The starting nanobody sat across a largely helical face of the bacterial hemolysin expression modulating protein, touching it with all three CDRs. Structures and binding effects here were predicted by computation, not measured.

Target: MLKSPKAESNLREVYLLKFRKCSTTETLDKVFERILDKLNDEGGAINEITSLNGAYDHRRAEIYMKKIYDKIPASVWSLIPDDI

Starting nanobody: QVQLQESGGGLVQPGGSLRLSCAASGFYFRRALMSWVRQAPGEGREWVSYIVLKDDYTYYADSVKGRFTIARDNVKNTLYLLMDSLKSDDTAVYYCARLQPEWDPSVSIEGNFVWGQGTQVTVSS

Predicted complex (target, then binder):
């Protein structure tokens, strides 16, 4: 059921590196949807989906702010639009 | 900040149905992962179902597949779990949870969610 934090962090980093190849939210969304469709076909474990969503949100914020972050500050999250 | 409040639990006979509700308040990304998690007495937590709101992607644990349905009302900002054909093994506290956008890889998966208070479901045999 629960996994160690180190295993989850490794998978998130893998997804984030993939997403960092995207420079627009349009391409990011397409890559995200492709990976999500693949996880749907494979039964998507909770650790995989949470890593994917975390990396997606992180990269979306980076694209919007035009800046690379190790950890996104709370104040930045309030600036990110909800409906795209 | 996101706040989650579950309701709709109660006592039901085997074979019965319940609808759980999770009223969300506060503000989070609409793309967040939302889930239902249950914990029976003396047991660990089990992810029963989740939904990726952006794409309507849903998942069900094998133990509930075909019997439970996760649903969302965007107008009321409410997540639902429709439970049919209930069994004694479904007795548990059911929690609503929403993935936080600020992922912290140094904590457990559970630590990256905002959790509701839970609602008790009891299926008497």
């Amino acid at each position: 059921m629960l996994k160690s934090p180190k295993a989850e962090s490794n998978l998130r980093e893998v997804y984030l590196l993939k997403f960092r190849k995207c420079s627009t939210t349009e391409t990011l969304d397409k890559v995200f949807e492709r990976i999500l469709d693949k996880l749907n076909d494979e039964g998507g474990a909770i650790n995989e989906i949470t890593s994917l969503n975390g990396a997606y949100d992180h990269r979306r914020a980076e694209i919007y702010m035009k800046k690379i972050y190790d950890k996104i500050p709370a104040s930045v999250w309030s600036l990110i639009p909800d409906d795209i | 900040q996101v706040q989650l409040q579950e309701s709709g639990g109660g006592l039901v006979q085997p074979g019965g149905s319940l609808r759980l509700s999770c009223a969300a308040s506060g503000f989070y990304f609409r793309r967040a992962l939302m889930s239902w998690v249950r914990q029976a007495p003396g047991e660990g937590r089990e992810w029963v179902s989740y939904i990726v709101l952006k794409d309507d992607y849903t998942y069900y644990a094998d133990s509930v597949k075909g019997r439970f349905t996760i649903a969302r009302d965007n107008v009321k900002n409410t997540l639902y779990l429709l439970m049919d054909s209930l069994k004694s093994d479904d007795t548990a506290v059911y929690y609503c949870a929403r993935l936080q956008p600020e992922w912290d890889p140094s904590v457990s998966i559970e630590g990256n969610f905002v959790w509701g208070q839970g609602t008790q479901v009891t299926v008497s045999s």

In sequential numbering, binder Leu33, Trp47, Tyr50, Leu99 and Phe113 covered the patch formed by target Ile46, Ile49 and Thr50. CDR2 lay along the target helix bearing Phe32 and Leu36, while CDR3 reached target Arg12, Lys71 and Trp77. Each variant was built on the reference, the best design at that point.

F27Y/Y57A left predicted binding about the same and was not kept. Binder Tyr27 met target Ser78, where phenylalanine had grazed Asp82. Binder Ala57 still touched target Leu36 but lacked the ring's reach to target Asn40, so gains and losses may have cancelled.

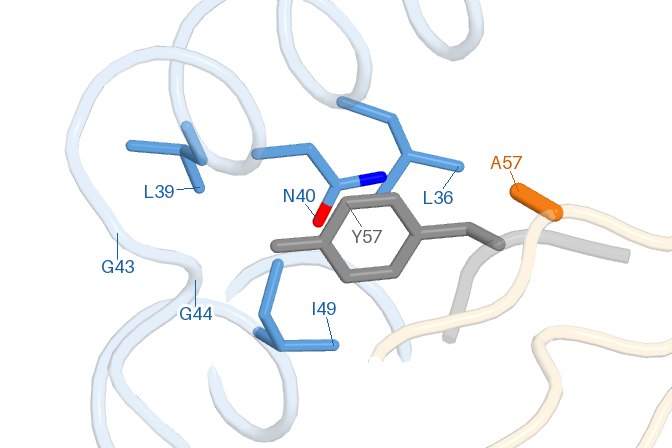
Y57A near target Leu36 and Asn40, with the old side chain gray, the new one orange and target residues blue. Throughout, dashed lines are the polar contacts of just the one model drawn; the description keeps to bonds found in a majority of the models.

F29L/R30S was predicted to improve binding and became the reference. Binder Arg30 had only brushed target Asp83, and binder Phe29, Leu29 and Ser30 made no lasting target contact. Elsewhere, binder Tyr57 gained packing and a hydrogen bond with target Asp37. The benefit may have been indirect, and neither mutation could be credited alone.

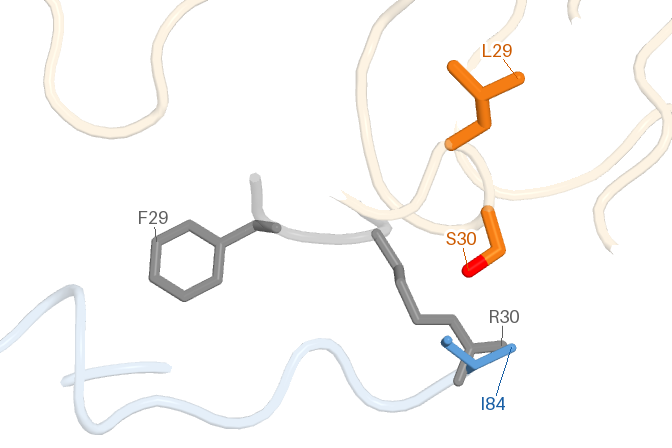
F29L/R30S near target Ile84, with the old binder superimposed on the new pose.

L53N/W103F brought a predicted gain and was carried forward. Binder residue 53 stayed against target Phe32 and exchanged Glu33 for Leu36. The smaller ring at binder position 103 kept target Arg12 and Thr50 but released Ser51 and Gly54, suggesting that fit mattered more than coverage.

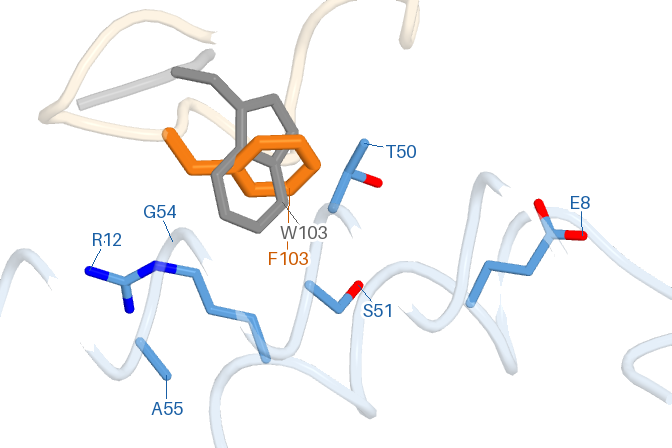
W103F among target Arg12, Thr50, Ser51 and Gly54.

L33I was predicted to destabilize the complex greatly and was dropped. Both side chains touched target Ile49, Thr50 and Asn53, but other contacts disappeared, including binder Arg31's hydrogen bond to target Tyr56. Isoleucine branches closer to the backbone, which may have disturbed how CDR1 sat.

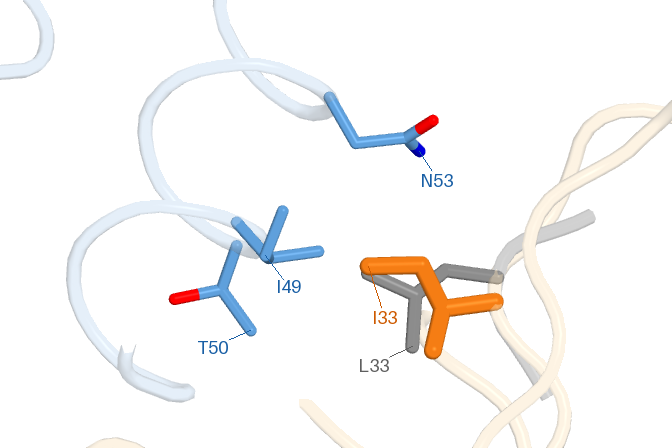
L33I beside target Ile49, Thr50 and Asn53.

R31Y made the nanobody less likely to bind, by the model, and was not kept. Arginine had hydrogen-bonded to target Tyr56 and the Ile84 backbone and touched Asp82. Tyrosine instead lay against target Asp57 and hydrogen-bonded to Arg60. Reaching the target's acidic tail apparently outweighed the cost of a positive charge near Arg60.

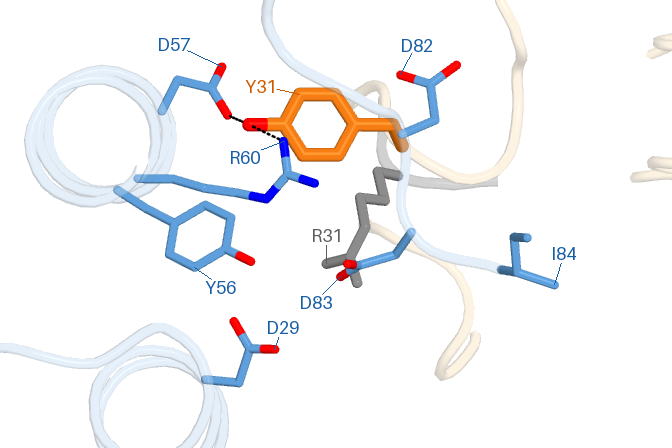
R31Y among target Tyr56, Asp57, Arg60, Asp82 and Ile84.

F103W/P105T gave a predicted loss, leaving the reference unchanged. Tryptophan added target Glu8, Ser51 and Gly54 to phenylalanine's contacts, while threonine touched target Ser9 as proline had. Binder Arg31 lost its hydrogen bond to target Tyr56, and the broader packing evidently brought no net benefit.

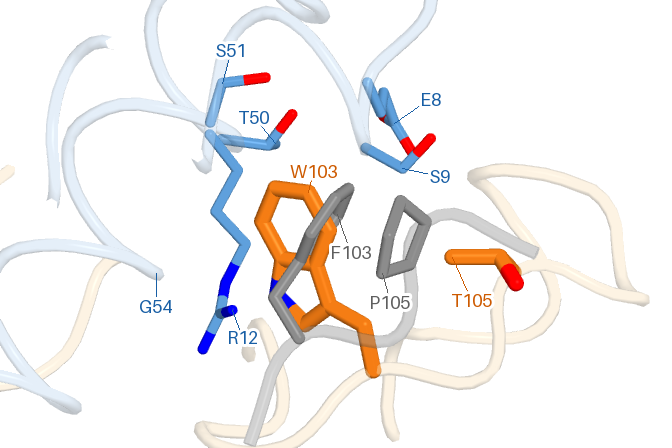
F103W/P105T near target Glu8, Ser9, Arg12 and Thr50.

R31E/N53M was predicted to impair binding severely and was discarded. The variant could not be placed reliably, so its contacts were unknown. Glutamate would remove arginine's hydrogen-bond donors and put negative charge near target Asp82 and Asp83, although methionine near target Phe32 might also have contributed.

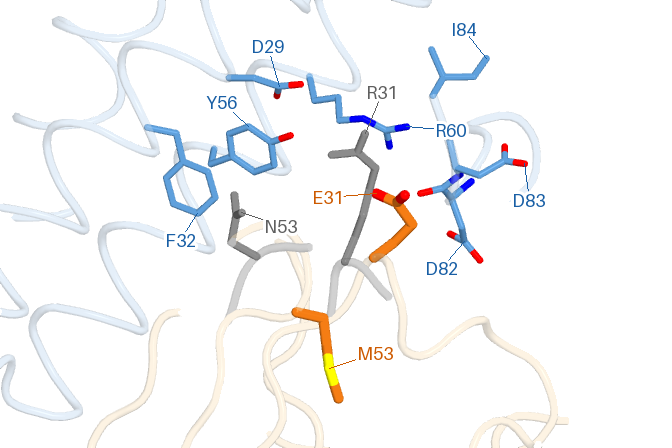
R31E/N53M superimposed on the reference pose, near target Phe32, Tyr56, Arg60 and Asp82.

F103W alone was predicted to diminish binding, so phenylalanine stayed. Tryptophan kept target Arg12 but traded Thr50 for Glu8. This isolated a preference for the smaller ring. Losing Thr50 was probably not the whole reason, since tryptophan had touched it in other disfavored designs.

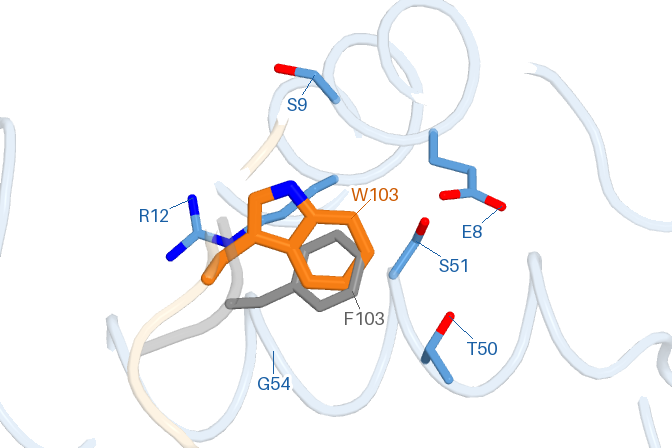
F103W beside target Glu8, Arg12 and Thr50.

Y50F/Y59N was predicted to destabilize the complex and was set aside. Binder Phe50 still lay against target Ile46 and Ile49 but lost the hydrogen bonds to the Gly44 and Ile46 backbones. Binder Asn59 only skimmed the surface, giving up tyrosine's packing and its bond to the target Leu36 backbone. Either loss could have been responsible.

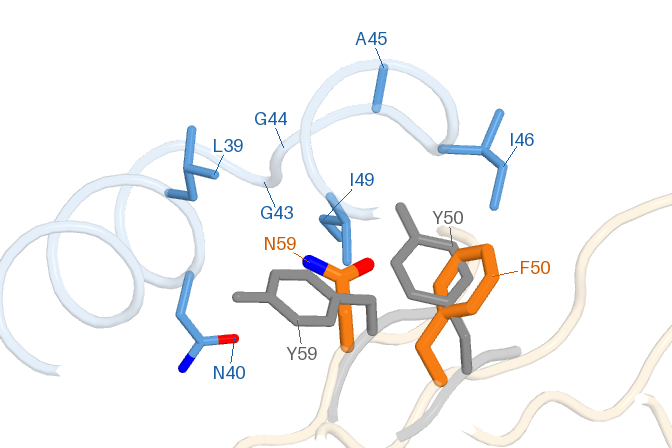
Y50F/Y59N near target Asn40, Gly44, Ile46 and Ile49.

Y59F made little predicted difference, and tyrosine was retained. Phenylalanine lost the bond to the target Leu36 backbone, but kept Asn40, Gly44 and Ile49 and added Leu39. Binder Tyr57 and Thr58 also gained hydrogen bonds. At position 59, the ring seemed to matter more than its hydroxyl.

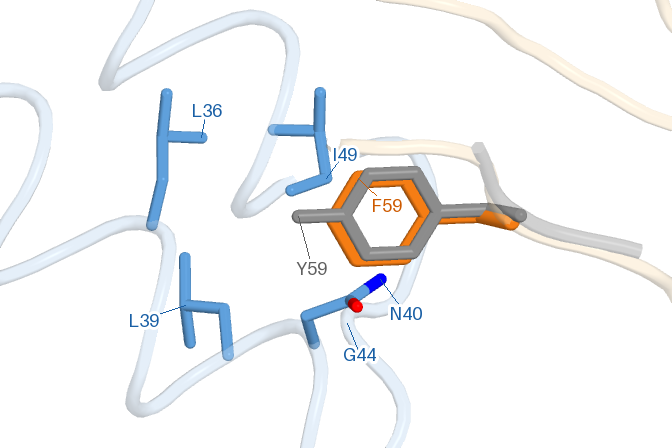
Y59F among target Leu36, Leu39, Asn40, Gly44 and Ile49.

L33D/Y57R produced a large predicted loss and was dropped. No dependable pose emerged. Binder Leu33 had rested on target Ile49, Thr50 and Asn53, and binder Tyr57 on target Leu36 and Asp37. Burying a charged aspartate in leucine's place was a plausible cost, though the pair did not isolate it.

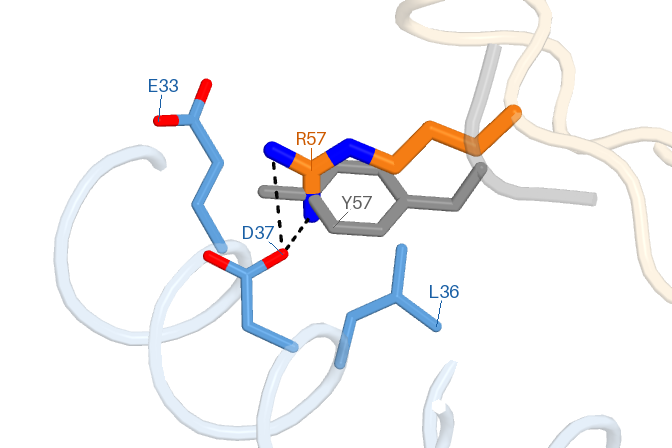
Y57R near target Glu33, Leu36 and Asp37.

Y50M was predicted to boost binding and became the reference. Methionine gave up tyrosine's hydrogen bonds and its packing against target Ile46, kept Ile49 and reached Leu2. Binder Tyr59 also met target Leu2, binder Tyr60 formed a backbone hydrogen bond with it, and binder Asp62 touched target Met1. The flexible, nonpolar side chain may have let the target's N-terminus settle against the nanobody.

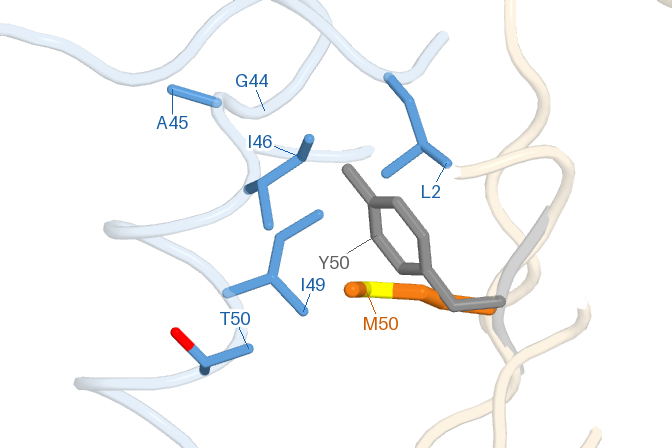
Y50M among target Leu2, Gly44, Ile46 and Ile49.

With N53L/P101N, predicted binding was essentially unchanged, and the reference stood. Binder Asn53, which by then hydrogen-bonded to target Asp57, became a leucine with no stable partner. Binder Asn101 touched target Trp77 as proline had. The lost bond was either dispensable or offset by the second mutation.

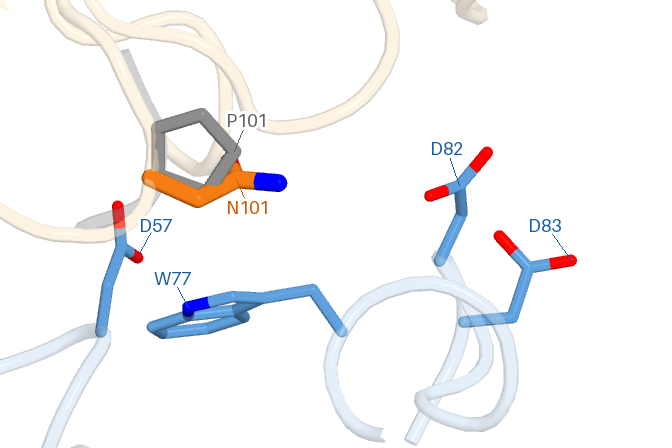
P101N near target Asp57, Trp77 and Asp82.

Y57R alone left the nanobody less likely to bind, by the model, and was not adopted. Arginine kept contact with target Leu36 and Asp37, replacing tyrosine's hydrogen bond to Asp37 with a salt bridge. A flexible, charged side chain may have suited this helix less well than a rigid ring.

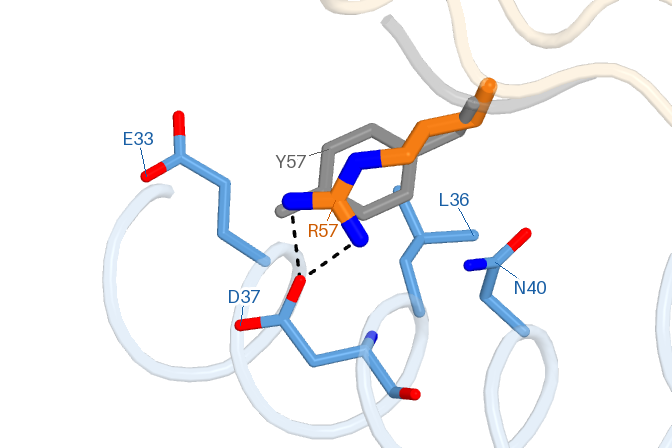
Y57R beside target Glu33, Leu36, Asp37 and Asn40.

Y57H/Y59R was predicted to impair binding and was not kept. Histidine preserved the hydrogen bond to target Asp37 but packed only against Leu36. Arginine hydrogen-bonded to target Asn40 and the Gly44 backbone while losing Leu2 and Leu39. Binder Leu33 and Met50 also left target Ile49, suggesting that the polar contacts did not repay the lost hydrophobic packing.

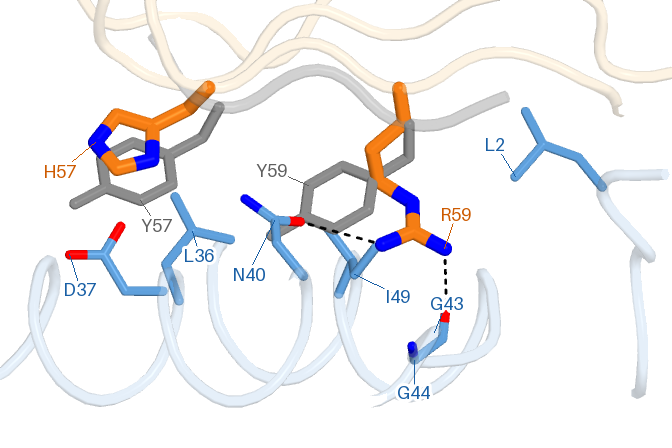
Y57H/Y59R among target Leu2, Leu36, Asp37, Asn40 and Ile49.

F113S was predicted to diminish binding sharply and was discarded. Phenylalanine had rested against target Thr50, whereas serine found no consistent contact. Binder Leu33 lost target Ile49, and binder Met50 and Tyr59 lost target Leu2, so the ring probably supported the wider interface.

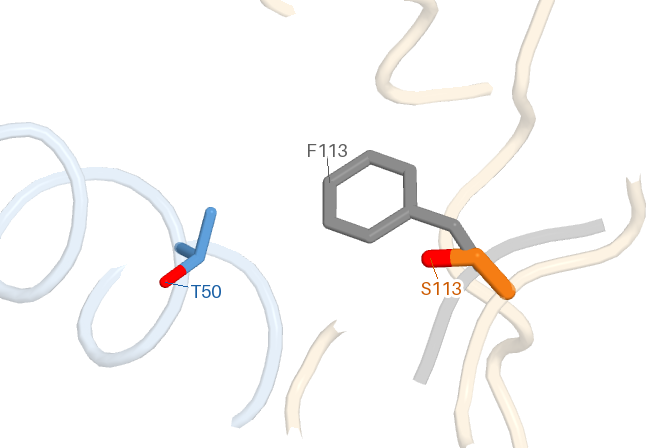
F113S beside target Thr50.

N53L/F103W gave a large predicted loss and was dropped. Leucine lost the hydrogen bond to target Asp57, and tryptophan kept target Arg12 but not Thr50. Binder Met50 and Tyr59 again left target Leu2. The earlier single mutation implicated tryptophan, although leucine may have added to the cost.

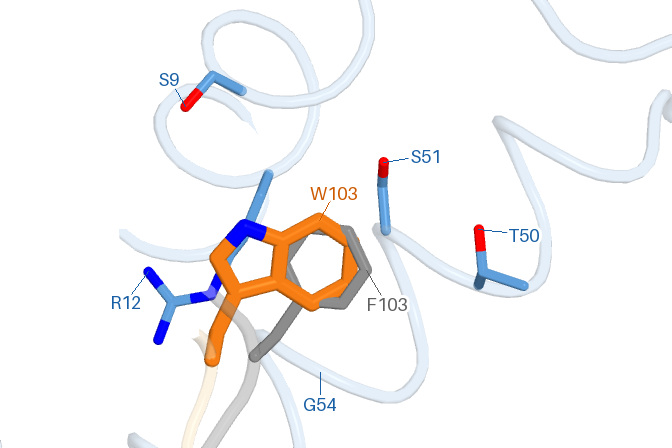
F103W near target Ser9, Arg12 and Thr50.

The best design overall carried F29L/R30S/Y50M/L53N/W103F. By the model, it was far more likely to bind than the start, and its interface was predicted with confidence.

Final nanobody: QVQLQESGGGLVQPGGSLRLSCAASGFYLSRALMSWVRQAPGEGREWVSMIVNKDDYTYYADSVKGRFTIARDNVKNTLYLLMDSLKSDDTAVYYCARLQPEFDPSVSIEGNFVWGQGTQVTVSS

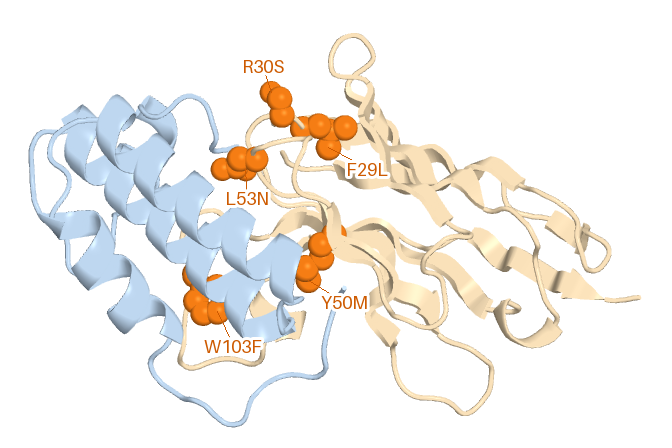
The final complex, with the target pale blue, the binder pale orange and side chains that differ from the start as orange spheres.

The predictions favored nonpolar cover over target Ile49 and Thr50, extending to Leu2. On the binder, that meant leucine at 33, methionine at 50, an aromatic ring at 59, and phenylalanine at 103 and 113. Around this core, they favored binder Arg31 by the target's acidic tail and binder Tyr57 against target Leu36 and Asp37. Binder Leu29, Ser30 and Asn53 were supported only as parts of paired mutations.

The predictions argued against isoleucine at binder position 33, tryptophan at 103, serine at 113, tyrosine at 31 and arginine at 57, even with its salt bridge. Paired mutations also cautioned, less directly, against acidic residues at 31 or 33 and against exchanging the ring at 59 for asparagine or arginine.